Antibody Fv variants against a GST N-terminal domain-containing protein

The target is a GST N-terminal domain-containing protein from a Gammaproteobacteria bacterium: MLMLYGHPLSAPTREIRVLCHQLSIEYEMVVVQQTEDPYLPEALNPLCKVPMIDDDGFVLSEVHAIQRYLVQSRCAAEQLYPAQIKARAVADQWLAWQQRLALQSAELLYCRKLNPQLEATGRVERAESNLAQLLPELQMALADGSVDGSGCSLVTIAVGVSLQQLSQSGFSLLPWPAIERLRLASAAWPGFALTGADATVSA

The starting Fv, with heavy (HC) and light (LC) chains each numbered sequentially: VH: EVQLQESGAELVRPGTSVKMSCKAAGYNFLIFNLGWVKQRPGHGLEWIGDILPFDGTVNYNEKFKGKATLTADTSSSTAYMQLSSLTSEDSALYYCARRDSSLEEVKSYWGQGTLVTVSA VL: DIVMTQSPASLSASVGETVTITCRASENVHFLLTWYQQKQGKSPQLLVYNAKKLAEGVPSRFSGSGSGTQFSLKINSLQPEDFGSYYCQHYSYPSSTFGTGTKLEIK

Co-folded model of the target and the binder:
Amino acid sequence: MLMLYGHPLSAPTREIRVLCHQLSIEYEMVVVQQTEDPYLPEALNPLCKVPMIDDDGFVLSEVHAIQRYLVQSRCAAEQLYPAQIKARAVADQWLAWQQRLALQSAELLYCRKLNPQLEATGRVERAESNLAQLLPELQMALADGSVDGSGCSLVTIAVGVSLQQLSQSGFSLLPWPAIERLRLASAAWPGFALTGADATVSA
Amino acid sequence: EVQLQESGAELVRPGTSVKMSCKAAGYNFLIFNLGWVKQRPGHGLEWIGDILPFDGTVNYNEKFKGKATLTADTSSSTAYMQLSSLTSEDSALYYCARRDSSLEEVKSYWGQGTLVTVSA
Amino acid sequence: DIVMTQSPASLSASVGETVTITCRASENVHFLLTWYQQKQGKSPQLLVYNAKKLAEGVPSRFSGSGSGTQFSLKINSLQPEDFGSYYCQHYSYPSSTFGTGTKLEIK
């Protein structure tokens, strides 16, 4: 049995859940929550030790290491994670890049929605400045095909989760139309639909 | 310090509804799941459901779907539970509770309970 | 929903005795199980989490064991303050159902 330690509001946790649903991987989730300083963004990502999995005694942390492990151990790599070495290296580069995006999307959600007292601290402006440097890179990559925005992959799952989190924070993606198209398309994928706030249990 | 303060005792008639509250203090109300638990006199504890206040996501025990409705008011840091179509079996003590899990330890926090008495 | 069944429903024992309470899950909950003690007129108090780990401040005479679908709470050398009700609860998201309960009476 695959055990997932995480939190429903954690973007990295959602990356794992989306992948599991896309691949029909059964898992049990343990919600990790504890009293923390409300002024730390780590109250959402603070459990830096999460997401963590336990796959029949094999313990693994770090979201993208977990994703690579799951897609390969379940023999699903050919469509989600390229096998050709150069294509894989480019996918790995974008997964690493996405962690910088994820930091900013989590910061905006936290400061705007989860602890609005922090809006006066300049943290929102700093996160928006960082996004203004990151998002043009992704927009160009989607437009020139360096990132395949037309399909589900480890890269587009990871990016898509951060884009949904940006939307939840009230940040507009309209200035980057290729990015907004990816956000809208990914929201319809089963993994995103089943992990969204208005997901319903089918009996 | 985490505090959960529940609303006062209710005396209500069969067939009506009741709404009770749980006011949270000492933590960020939005990001912690908050659960509700029923205890009838001489009976055990029954988990009713929990709510994540940020997005209103609720997980119900199947036994209580249609009976209980969980909501939260984020501006007042208050969770609510409404029980509908009351019968004598709904006479019970109702707790709100928060169970924290980390990779290292688990803690729990409980309200004092709201006594509901359903009587003609 | 996962059904949690405790045994026995009630139990009488003398101070100094050792007792064991069991909890069975209808589905595999791995080690996602807590034990609570509830004294009359009080809210439940956490004793054991993750099936085997003692909560802070809980005496070492309490111990939890088991995994999967079968769990036990053992109380060595019962003390007068140990009487009350005991509940298991699983917490395999998205549900967190309680066991049926065990009432422990001290003779």

Every structure and binding outcome described here is a computational prediction rather than a measurement.

The first variant changes HC asparagine 33 to tyrosine, and its predicted binding is stronger than that of the starting design. This CDR-H1 residue hydrogen-bonds through its backbone to target Gln33. Tyrosine keeps that bond and lays its ring against target Pro8 and Val31, while HC Leu52 gives up its contact with the proline. The ring probably covers a nonpolar patch that the short, polar asparagine cannot. This variant becomes the working design.

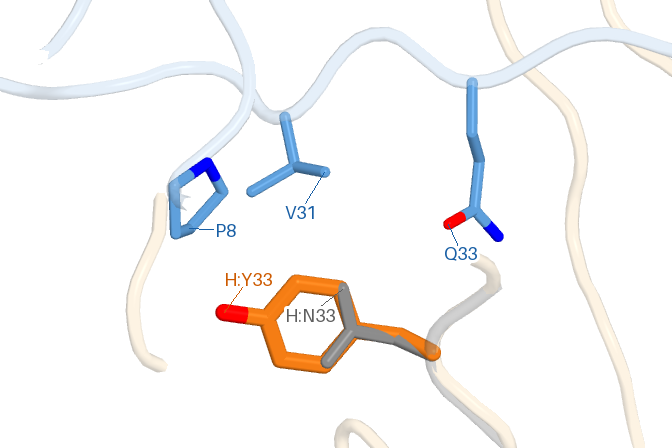
HC asparagine 33 to tyrosine, with the old side chain gray, the new one orange, and target Pro8, Val31 and Gln33 blue. These views use one predicted model apiece and draw its polar contacts as dashes; only those that persist from model to model count as bonds in the text.

HC phenylalanine 32 to tyrosine makes little difference to predicted complex formation. Phenylalanine rests against target Gln33 and Gln34, whereas tyrosine keeps only Gln33. The backbone hydrogen bonds from HC Tyr33 and Arg99 to target Gln33 disappear, as does the packing of HC Asp100 against it, but HC Thr57 gains a bond to the backbone of target Ala197. These changes may offset one another, and phenylalanine stays.

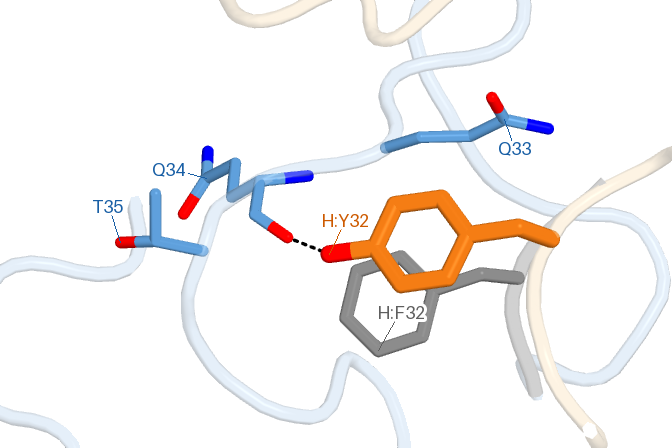
HC phenylalanine 32 to tyrosine, beside target Gln33, Gln34 and Thr35.

The HC leucine 30 to tyrosine variant is predicted to bind less tightly than the working design. Either side chain reaches Leu114 on a target helix, but with tyrosine, nearby HC Asn28 loses its hydrogen bond to that residue's backbone. The bulkier ring may nudge this part of CDR-H1 out of position. Leucine is kept.

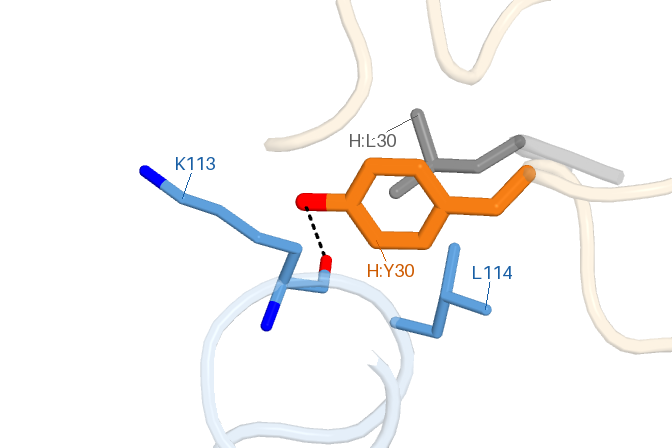
HC leucine 30 to tyrosine, beside target Lys113 and Leu114.

LC tyrosine 93 to phenylalanine gives a better predicted binder. In CDR-L3, tyrosine lies against Met29 and Val31 of a target strand and shares a main-chain hydrogen bond with Met29. Phenylalanine preserves all of this and also reaches target Pro8, although LC His30 loses contact with target Met3. Without its hydroxyl, the ring presumably settles more comfortably among these nonpolar groups. The edit is carried forward.

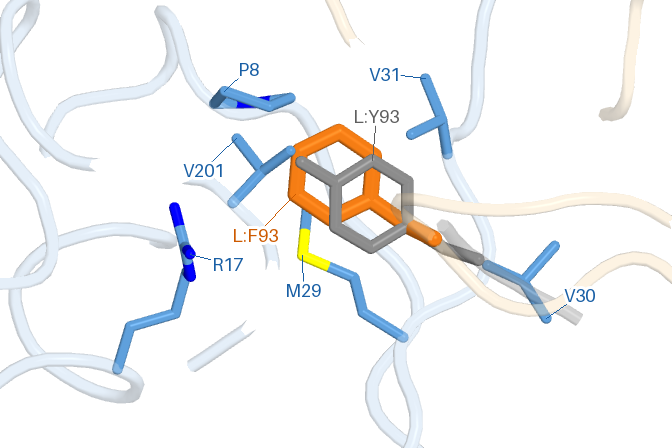
LC tyrosine 93 to phenylalanine, with target residues including Pro8, Met29 and Val31.

Next comes HC aspartate 100 to leucine, whose modelled binding is far weaker than that of the working design. The aspartate, in CDR-H3, sits against target Gln33 and Gln34, while leucine finds no lasting partner and the Fv shifts on the target. Hydrogen bonds from HC Tyr33 to target Gln33 and from HC Arg98 to target Thr35 go, along with the contact between HC Phe32 and target Gln34. A greasy side chain seems poorly suited to this polar loop, and aspartate stays.

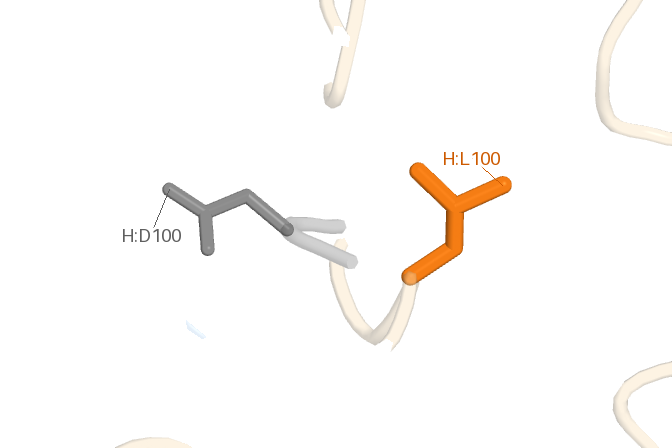
HC aspartate 100 to leucine, with the old binder laid onto the new pose and no target residue close enough to draw.

For HC isoleucine 31 to histidine, the computed consequence is a large loss in binding. Isoleucine gives CDR-H1 a hydrophobic hold on target Leu9, Leu44 and Leu114. Histidine retains the backbone hydrogen bond to target His7 but none of that packing. The likely explanation is that a flat, polar imidazole is a poor substitute for a branched aliphatic group among leucines. The edit is dropped.

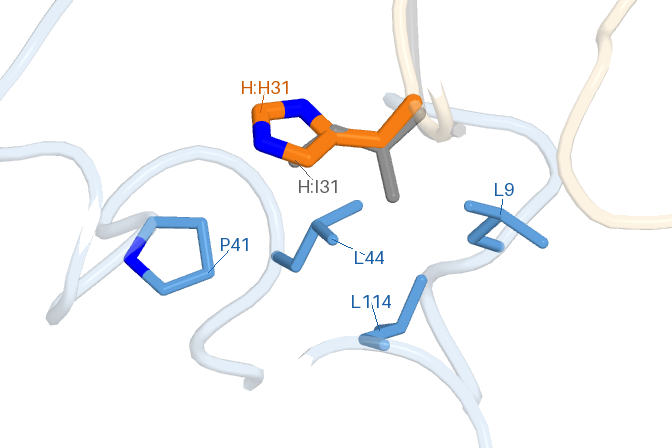
HC isoleucine 31 to histidine, with target Leu9, Pro41, Leu44 and Leu114.

HC phenylalanine 32 to tyrosine, tried again now that LC Phe93 is present, is expected to bind about as tightly as the working design. Once more the ring loses target Gln34, and HC Tyr33 loses its backbone bond to target Gln33. Among other rearrangements, the HC Ile31 backbone now bonds to that glutamine, while its side chain leaves target Leu9. The hydroxyl appears to reshuffle contacts without net benefit in either background, so phenylalanine remains.

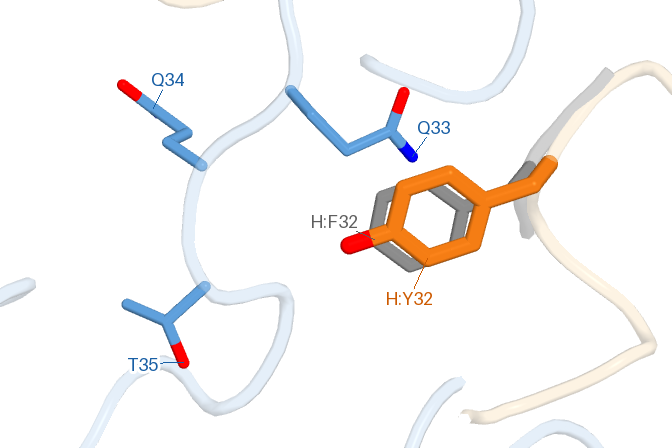
HC phenylalanine 32 to tyrosine, shown with target Gln33, Gln34 and Thr35.

HC leucine 30 to glutamate yields a worse predicted binder. Where leucine packs against target Leu114, glutamate only grazes it and the adjacent Lys113. One might hope for a salt bridge to the lysine, but none appears, so the edit seems to surrender hydrophobic contact for little return. It is not kept.

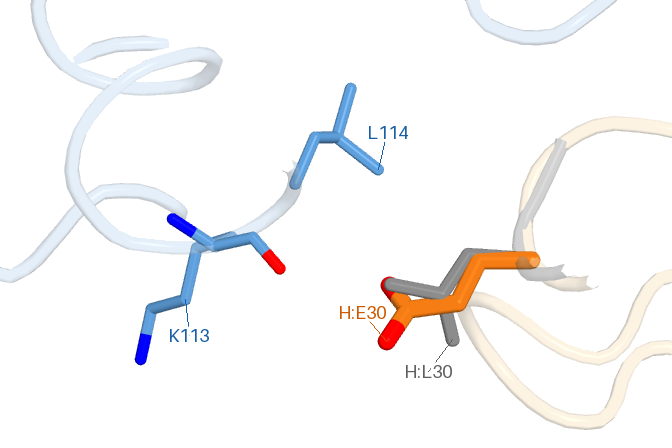
HC leucine 30 to glutamate, near target Lys113 and Leu114.

With HC leucine 30 to phenylalanine, computed binding is weaker than that of the working design. The ring still meets target Leu114, but the hydrogen bond from HC Asn28 to that residue's backbone is lost, just as with tyrosine. This points to the ring's size or shape, more than the hydroxyl, as the trouble with aromatics here. Leucine stays.

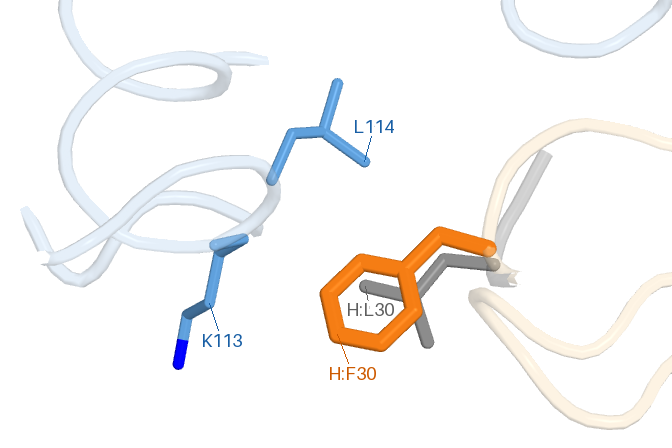
HC leucine 30 to phenylalanine, near target Lys113 and Leu114.

Changing LC tyrosine 91 to proline brings a loss in predicted binding. This CDR-L3 tyrosine only brushes target Val31, and proline makes no persistent contact. Elsewhere, LC His90 gains a hydrogen bond to target Glu28 and HC Arg98 loses its bond to target Thr35. With so little direct contact at stake, the cost may come from constraining the backbone or removing a ring that supports the loop. Tyrosine is retained.

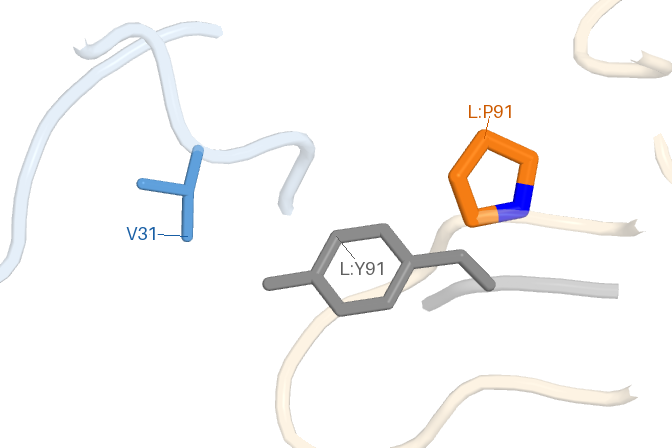
LC tyrosine 91 to proline, beside target Val31.

The LC tyrosine 91 to phenylalanine variant is modelled to bind about as tightly as the working design. The faint contact with target Val31 fades and the other contacts are unchanged. Set beside the proline result, this suggests that the hydroxyl and that contact are dispensable, while the ring or an ordinary backbone matters. The edit is not adopted.

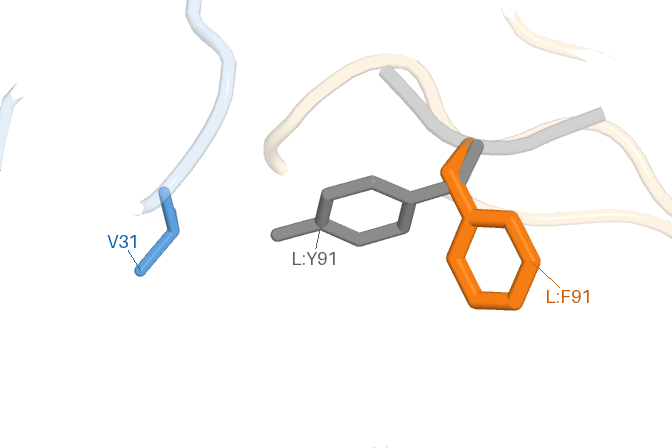
LC tyrosine 91 to phenylalanine, beside target Val31.

LC histidine 30 to arginine leaves predicted binding essentially unchanged. Both side chains extend from CDR-L1 to target Met1, and arginine forms no salt bridge with nearby target Glu28. A contact at the target's chain terminus may simply be undemanding. Histidine stays.

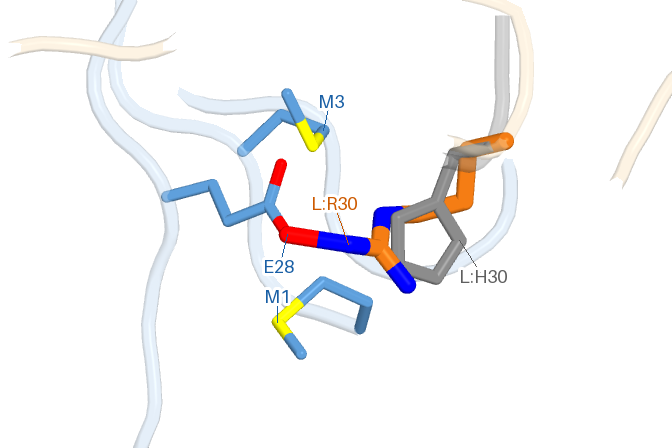
LC histidine 30 to arginine, with target Met1, Met3 and Glu28.

When the edit is LC phenylalanine 93 to leucine, expected binding is weaker than that of the working design. Leucine holds on to target Val31 but loses Pro8 and Met29, including the main-chain hydrogen bond to Met29. Hydrophobicity alone is apparently insufficient: the broad ring may be needed to span the patch and seat the loop against the strand. Phenylalanine is kept.

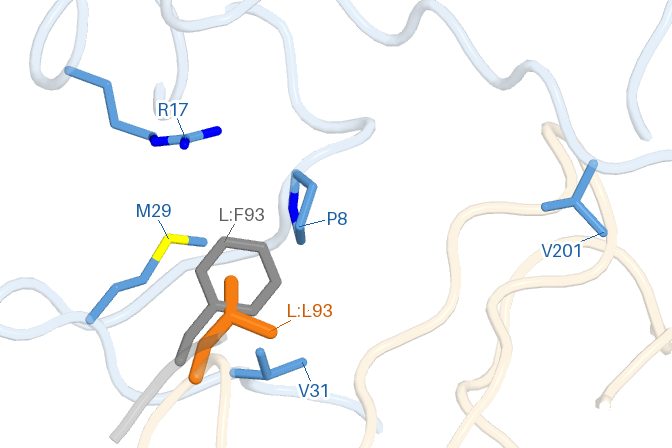
LC phenylalanine 93 to leucine, with target residues including Pro8, Met29 and Val31.

The effect of HC aspartate 100 to histidine on complex formation is a predicted loss. Histidine fails to maintain the aspartate's contacts with target Gln33 and Gln34. HC Ser101 trades its main-chain hydrogen bond with target Gln33 for simple packing, and HC Arg98 loses its bond to target Thr35. Since polar histidine falls short as well as leucine, aspartate's compact shape or charge probably helps organize CDR-H3. It remains in place.

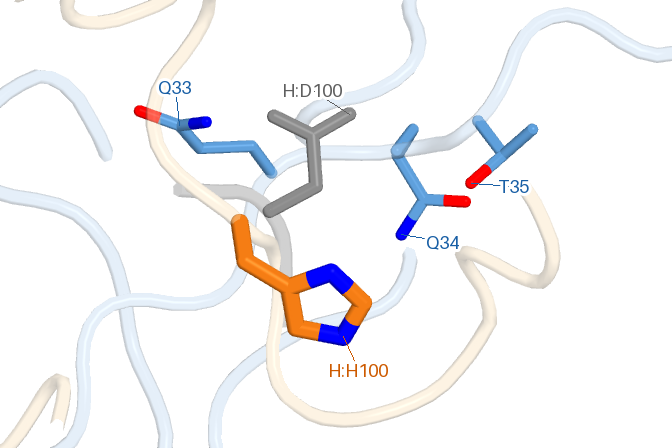
HC aspartate 100 to histidine, near target Gln33, Gln34 and Thr35.

The HC aspartate 55 to tyrosine variant is predicted to bind more tightly than the working design. This CDR-H2 aspartate only skims target Ala197. Tyrosine packs against target Ala197 and Leu9 and hydrogen-bonds to target Gln168, while HC Phe32 picks up target Thr35. The longer side chain plausibly bridges a gap, offering a ring to the nonpolar residues and a hydroxyl to the amide. The edit is carried forward.

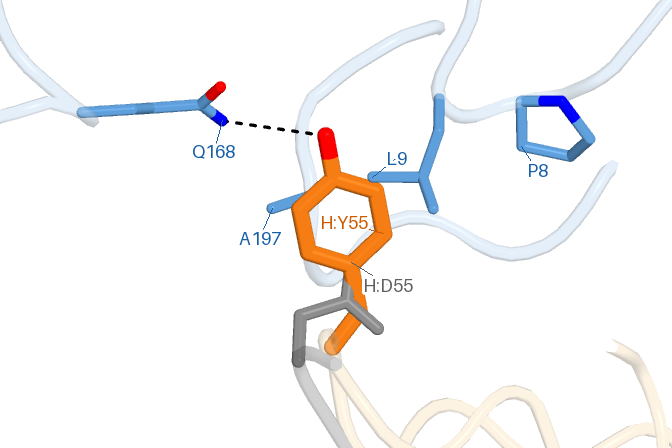
HC aspartate 55 to tyrosine, with target Pro8, Leu9, Gln168 and Ala197.

The best design overall combines HC asparagine 33 to tyrosine, LC tyrosine 93 to phenylalanine and HC aspartate 55 to tyrosine. It is predicted to bind far better than the start, with a confidently modelled interface.

Its sequence: VH: EVQLQESGAELVRPGTSVKMSCKAAGYNFLIFYLGWVKQRPGHGLEWIGDILPFYGTVNYNEKFKGKATLTADTSSSTAYMQLSSLTSEDSALYYCARRDSSLEEVKSYWGQGTLVTVSA VL: DIVMTQSPASLSASVGETVTITCRASENVHFLLTWYQQKQGKSPQLLVYNAKKLAEGVPSRFSGSGSGTQFSLKINSLQPEDFGSYYCQHYSFPSSTFGTGTKLEIK

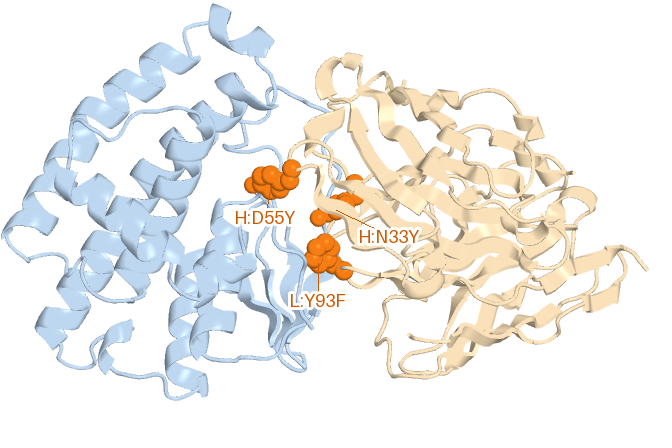
The whole final complex, with the target pale blue, the binder pale orange and the side chains that differ from the start as orange spheres.

For this target, the predictions favor aromatic cover of the nonpolar surface around its Pro8, Leu9, Met29 and Val31. That means tyrosine at HC 33, phenylalanine in preference to tyrosine or leucine at LC 93, and tyrosine at HC 55, where target Gln168 offers a hydrogen bond. Around target Leu114 they favor aliphatic side chains, HC Leu30 and Ile31. At the polar loop from target Gln33 to Thr35, they favor keeping HC Asp100 and the backbone hydrogen bonds from its neighbors.

The predictions tolerate either phenylalanine or tyrosine at HC 32 and LC 91, and either histidine or arginine at LC 30. They disfavor aromatics or glutamate at HC 30, proline at LC 91 and histidine at HC 100, and most strongly histidine at HC 31 and leucine at HC 100.